User: The target is a bacterial AAA family ATPase: MKIQSIRIQNFRTLKDVTIPFDSVTTFIGPNGAGKSTVLRALDWFFNGRSGSLTEKDCSFGATDEHIEVQVTFAELTKKDREALGKYAPEGVNTFTAWRRRSPDGLDVLSANAKGFPEFNAIKAAGSAAAKKDLYATLRRERPELNLPAANTGPAVEQAMTAWEAAHI
The starting nanobody, numbered sequentially along its chain, is: QVKLEESGGGLVQAGGSLRLSCAASGSTFLLYTMGWFRQAPGKEREFVADIGSIPGATYYADSVKGRFTIYRDNYKNTVYLQMNSLKPEDTAVYYCNARHLLFGGDYWGQGTQVTVSS

Structure prediction before any mutation:
Amino acid sequence: MKIQSIRIQNFRTLKDVTIPFDSVTTFIGPNGAGKSTVLRALDWFFNGRSGSLTEKDCSFGATDEHIEVQVTFAELTKKDREALGKYAPEGVNTFTAWRRRSPDGLDVLSANAKGFPEFNAIKAAGSAAAKKDLYATLRRERPELNLPAANTGPAVEQAMTAWEAAHI
Amino acid sequence: QVKLEESGGGLVQAGGSLRLSCAASGSTFLLYTMGWFRQAPGKEREFVADIGSIPGATYYADSVKGRFTIYRDNYKNTVYLQMNSLKPEDTAVYYCNARHLLFGGDYWGQGTQVTVSS
């Protein structure tokens, strides 16, 4: 298992960047003593504690948005896939995990080796009503996704599953 | 499941140095935060240091800052604790710890005794 790439959203000066691991290796090198924004984002992903980021860490004009760091791992061994279970199904050679801080300070680490990250909050919702509201909000905010209308908890789950099957 | 195996403990005079090692066996080593805790007789287990996977950022208890250095070798699946300027109050059983980033939980080694004589 190795890191393939990193995506950083709404963190300090980084609005939305995707960085290959060999570029990150340049920042981490023996003489790389300076704290880059990329290294701070990785540190939060791997070793962050509750409340370690604040609204001061948001990108300018993005305090009402999530801060997100997504890490894609590659070169999965058979043992890696067995340990990851449903997050690394058979025939999948990459694994993606992400850490998200919501505007209210909620800090969540999740994994989806195959899926759309914007669905993860919807999948994690504790009620059908919350699930429907989050899905409807995503439909309004991201019309380019062409998400179908869904007005029950099961219909939302099915819509997300179908969308992931077509686009991921 | 990860298995942890500590080594490098022993008896040392005050002002001396020791290096602890913890070999991790299993998979997904990059998804573990690795650390060291210690427990002196009659005291609660206390945090010493931990290290993230990449960039390998380190955190130390105030009582050991500047004296102890944690580092990891992701190729060897091993974490180390370099202990310098040892004091009698550093006498404890030192435990390797692994915390899985996704699944949580704490995995512990059997511990290694460190004894610092005056």

Model: Every structure and effect discussed here is a model's prediction, and none has been tested by experiment.

User: What does D50G/L101G do to affinity for the target?

Model: It sharply reduces predicted affinity, so the starting design remains the reference. There, the binder's Asp50 in CDR2 forms a salt bridge with target Arg49, and its Leu101 in CDR3 rests against target Phe45, Phe46 and Leu109. With both changed to glycine, no reliable pose emerges. Losing a charge pair and a hydrophobic contact could each matter, but their costs cannot be separated.

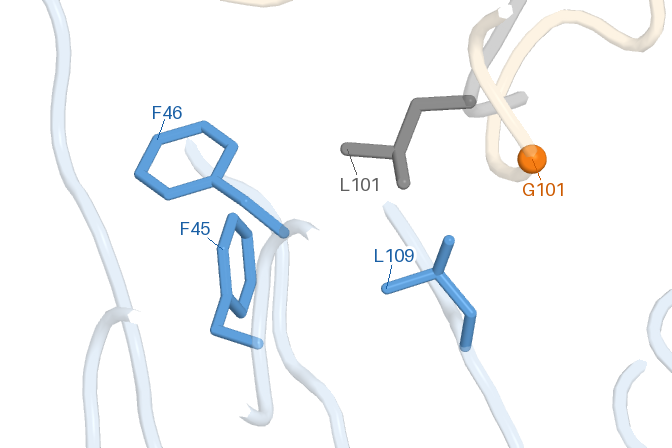
L101G near target Phe45, Phe46 and Leu109, with the old side chain in gray, the new residue in orange and the target in blue. Throughout, dashed lines are the polar contacts of just the one model drawn; the text counts only contacts that most of the models share.

User: With A57D/Y59A, is binding tightened or loosened?

Model: Greatly loosened, according to the model, which cannot place this candidate with confidence. In the reference, CDR2 meets target Asp43 twice: Ala57 lies against it, and Tyr59 hydrogen-bonds to it while touching target Asn47. The mutations remove that donor and probably put one negative charge beside another.

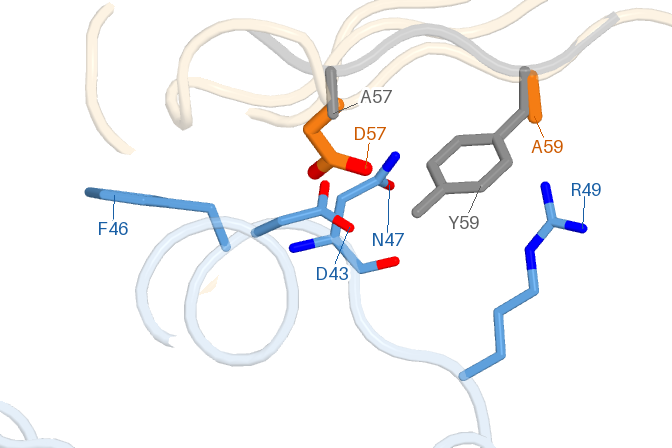
A57D/Y59A laid onto the reference pose, near target Asp43, Asn47 and Arg49.

User: Explain what S53N/Y59F does to binding.

Model: It is predicted to impair binding severely, with no dependable pose. Phenylalanine keeps the ring of the binder's Tyr59 but lacks the hydroxyl that bonds to target Asp43. Nearby in CDR2, Ser53 sits against target Phe46, where the larger asparagine may fit poorly. Either change could be responsible.

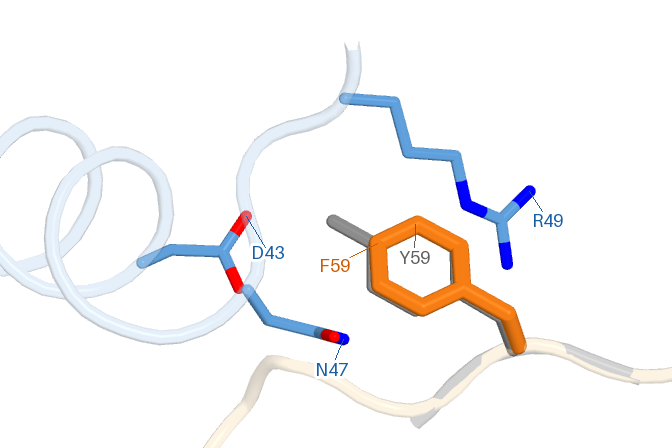
Y59F laid onto the reference pose, near target Asp43, Asn47 and Arg49.

User: How does I54Y/A57Y affect affinity?

Model: It raises predicted affinity, and this candidate becomes the reference. The binder's Ile54 touches target Ile3 and Phe21; Tyr54 keeps both and also reaches Leu39, Leu42 and Phe46. Tyr57 retains the contact alanine makes with target Asp43 and adds Leu39. The rings appear to cover more hydrophobic surface, although the two share the credit and the binder's Leu101 loses touch with target Phe45.

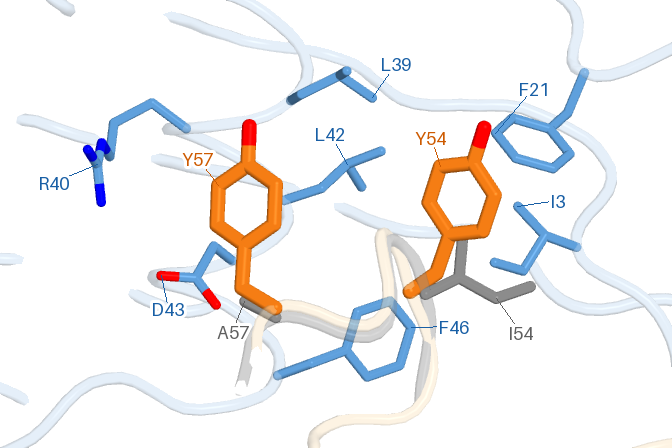
I54Y/A57Y among target Ile3, Phe21, Leu39, Leu42, Asp43 and Phe46.

User: Does T33S/P55N tighten or loosen binding?

Model: It loosens it greatly in the prediction, leaving no trustworthy pose. The reference's Thr33 in CDR1 hydrogen-bonds to the backbone of target Phe46, and its Pro55 in CDR2 nestles against the helical target residues Leu39, Leu42 and Asp43. Serine could in principle keep the bond, but it lacks threonine's methyl group. Asparagine puts a polar group by the leucines and may let the loop move more.

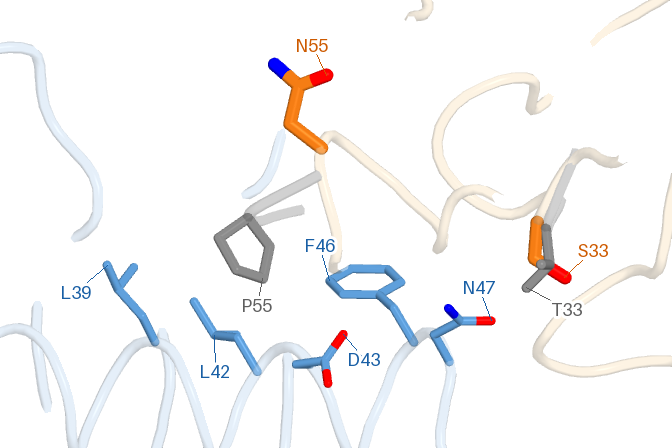
T33S/P55N laid onto the reference pose, near target Leu39, Leu42, Asp43 and Phe46.

User: Explain the effect of Y54I/Y57N.

Model: It impairs modelled binding, so both tyrosines stay. The binder's Ile54 holds on to target Ile3 and Phe46 but gives up Phe21, Leu39 and Leu42. Its Asn57 gains a hydrogen bond to target Asp43 and loses Leu39, while its Tyr59 slips away from target Asn47. The new bond apparently does not repay the lost packing.

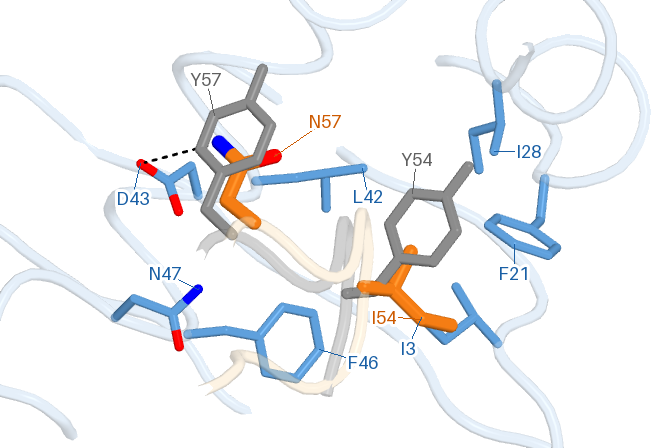
Y54I/Y57N near target Ile3, Phe21, Leu42, Asp43 and Phe46.

User: What does S27L/Y57E do to affinity?

Model: It reduces predicted affinity by a wide margin, and the pose becomes uncertain. The binder's Ser27 in CDR1 lies against target Lys79 and Asp80 and hydrogen-bonds to the Lys79 backbone, which a leucine side chain cannot do. Glu57 replaces the ring touching target Leu39 and Asp43 with an acid. As with aspartate at this position, repulsion from Asp43 is plausible but not isolated.

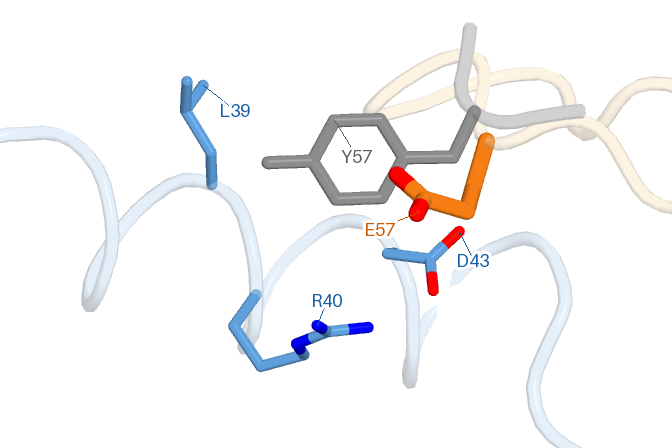
Y57E laid onto the reference pose, near target Leu39, Arg40 and Asp43.

User: With L31P/T33S, is binding tighter or looser?

Model: Much looser, by the look of the prediction, which settles on no convincing pose. The binder's Leu31 fits against target Met1, Phe73 and Phe95. Proline would reach less of that hydrophobic cluster and could bend CDR1, disturbing the bond from position 33 to the backbone of target Phe46. T33S has now appeared in two weakened candidates, but never alone.

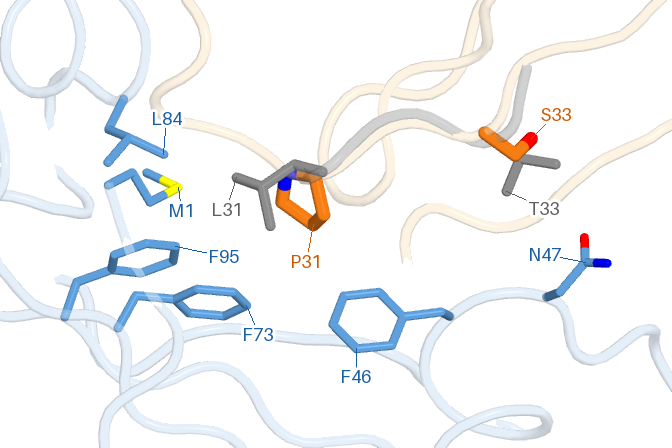
L31P/T33S laid onto the reference pose, near target Met1, Phe46, Phe73 and Phe95.

User: Explain what S27H/L102G does to the nanobody's binding.

Model: It is expected to impair binding heavily, and no pose is well supported. The binder's Leu102 in CDR3 covers the target strand residues Phe95, Leu109 and Ala111, and glycine has no side chain to offer them. Histidine is much bulkier than the binder's Ser27 and may not preserve its bond to the backbone of target Lys79.

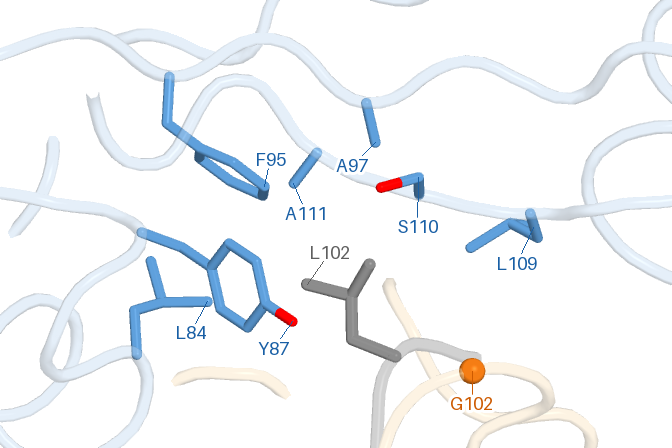
L102G laid onto the reference pose, near target Phe95, Leu109 and Ala111.

User: What happens to affinity with S53F/P55V?

Model: Predicted affinity falls steeply, with no credible pose. Both new residues are hydrophobic, so shape may matter more than greasiness here. Phenylalanine may crowd the spot where the binder's Ser53 meets target Phe46. Valine lacks the backbone constraint that probably helps Pro55 sit against target Leu39, Leu42 and Asp43.

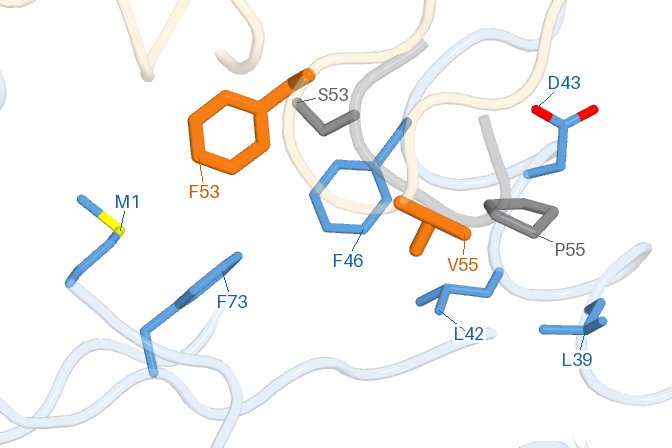
S53F/P55V near target Leu39, Leu42, Asp43 and Phe46.

User: Is binding tightened or loosened by Y54I/F103N?

Model: Loosened, in the model. Ile54 again keeps only target Ile3 and Phe46. In CDR3, the binder's Phe103 leans on target Tyr87, whereas Asn103 finds no lasting partner, so aromatic packing shrinks at both sites.

Other contacts shift too. The binder's Ser27 switches its hydrogen bonding from target Lys79 to Asp80, and its Thr28 loses a backbone bond to Asp80. Its Tyr59 leaves target Asn47, and its Leu101 regains target Phe45.

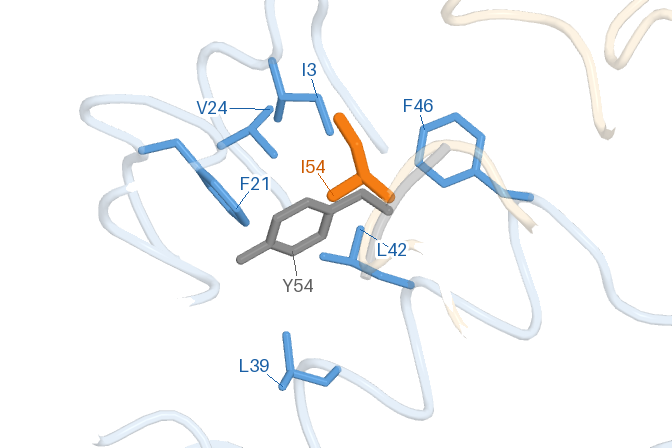
Y54I near target Ile3, Phe21, Leu39, Leu42 and Phe46.

User: Explain what I51V/L102V does to binding.

Model: It enhances predicted binding, and this candidate becomes the reference. Binder position 51 in CDR2 only grazes target Asn47, whether isoleucine or valine. Val102 keeps target Phe95 and Leu109 but no longer reaches Ala111, so the direct contacts do not explain the gain.

Elsewhere, the binder's Leu30, Thr33 and Asp50 pick up packing against target Phe73, Asn47 and Arg49, respectively. The smaller side chains may let the loops settle more closely, though neither mutation can be credited alone.

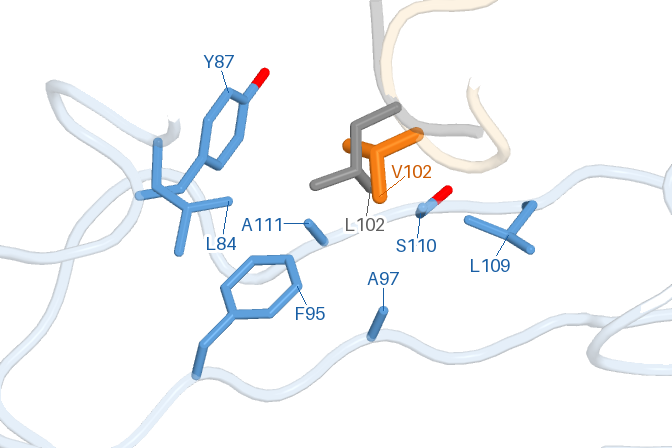
L102V near target Phe95, Leu109 and Ala111.

User: What does Y54I/Y57N do to affinity in this new reference?

Model: It reduces predicted affinity, this time drastically, and no confident placement remains. The binder's Tyr54 here contacts target Ile3, Phe21, Ile28 and Phe46, and its Tyr57 contacts target Leu39 and Asp43. Removing the rings is unfavorable in both backgrounds, which supports their packing role, but the contacts do not show why the cost is larger here.

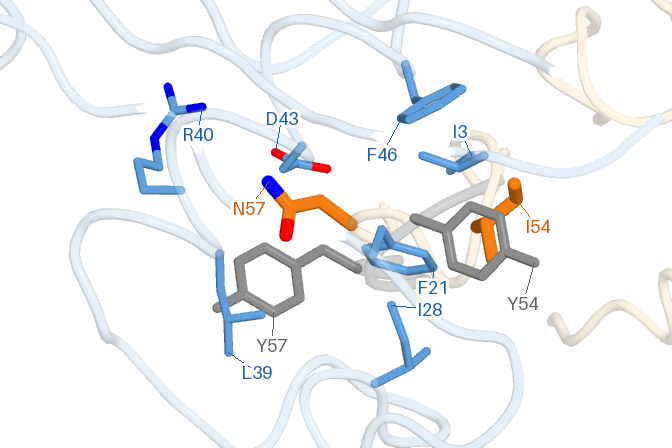
Y54I/Y57N laid onto the reference pose, near target Ile3, Phe21, Ile28, Leu39, Asp43 and Phe46.

User: With Y57A/L101F, is binding tightened or loosened?

Model: Considerably loosened, as modelled. The binder's Ala57 keeps target Asp43 but loses Leu39. Phe101 adds target Phe45 to the Phe46 and Leu109 that leucine touches, yet the packing that the binder's Leu30, Thr33 and Asp50 gain with I51V/L102V disappears. The larger ring may shift the binder, or the missing tyrosine may be to blame. An added local contact need not improve the whole interface.

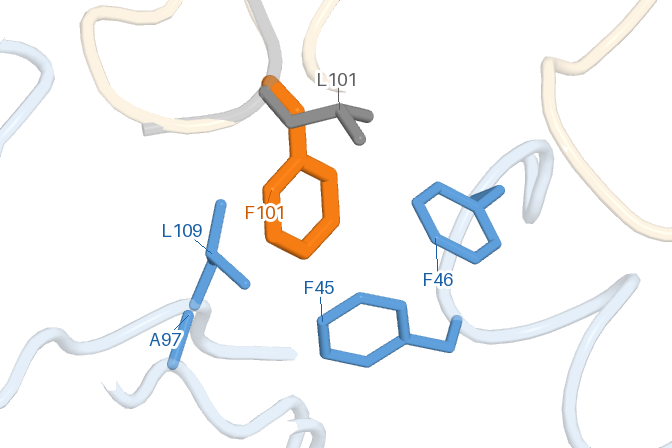
L101F, with the reference laid onto the candidate's pose, near target Phe45, Phe46 and Leu109.

User: Explain how S53H/G56T affects binding.

Model: It strongly impairs predicted binding and yields no reliable pose. Histidine is another larger replacement for the binder's Ser53 against target Phe46. The binder's Gly56 has no persistent target contact, but may allow a CDR2 turn that threonine would strain. Every enlargement at position 53 comes with a second mutation, so crowding remains an inference.

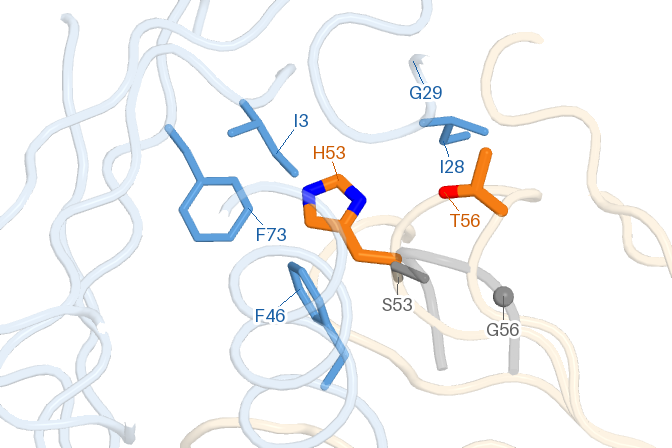
S53H/G56T near target Ile3, Ile28, Phe46 and Phe73.

User: Which design is best overall?

Model: The one carrying I51V/I54Y/A57Y/L102V. It is predicted to bind far better than the start, with moderate confidence in its modelled interface.

Its sequence is: QVKLEESGGGLVQAGGSLRLSCAASGSTFLLYTMGWFRQAPGKEREFVADVGSYPGYTYYADSVKGRFTIYRDNYKNTVYLQMNSLKPEDTAVYYCNARHLVFGGDYWGQGTQVTVSS

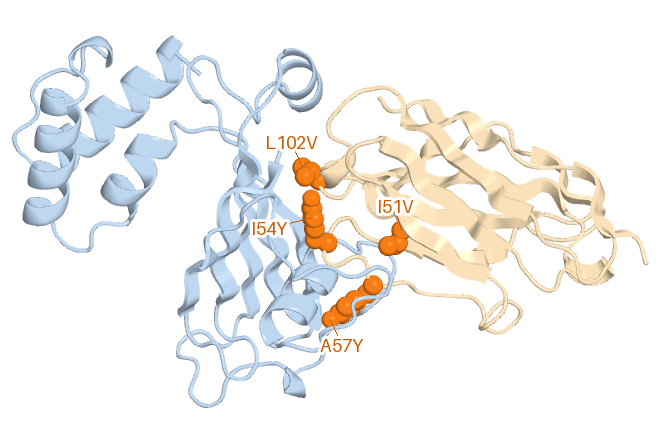
The whole final complex, with the target in pale blue, the binder in pale orange and the side chains of I51V/I54Y/A57Y/L102V as orange spheres.

User: What does this target want from a binder?

Model: The predictions favor broad hydrophobic coverage held by a few polar anchors, though paired mutations leave individual roles tentative. In CDR2, they favor tyrosine at 54 against target Ile3, Phe21, Ile28 and Phe46, and at 57 against target Leu39 and Asp43. Around these sit a small Ser53, a rigid Pro55, a flexible Gly56 and a Tyr59 that hydrogen-bonds to target Asp43.

In CDR1, the favored design uses Leu30 and Leu31 to cover target Met1 and Phe73, with hydrogen bonds from Ser27, Thr28 and Thr33 to target Lys79, Asp80 and Phe46, respectively. In CDR3, it has medium-sized aliphatic residues at 101 and 102 around target Leu109, and an aromatic at 103 against target Tyr87. The binder's Asp50 and Asp106 form salt bridges with target Arg49.

The predictions argue against acids at binder position 57, bulk at 27 or 53, proline at 31 and glycine at 50, 101 or 102. They also disfavor giving up Thr33, Pro55, the Tyr59 hydroxyl or the rings at 54, 57 and 103.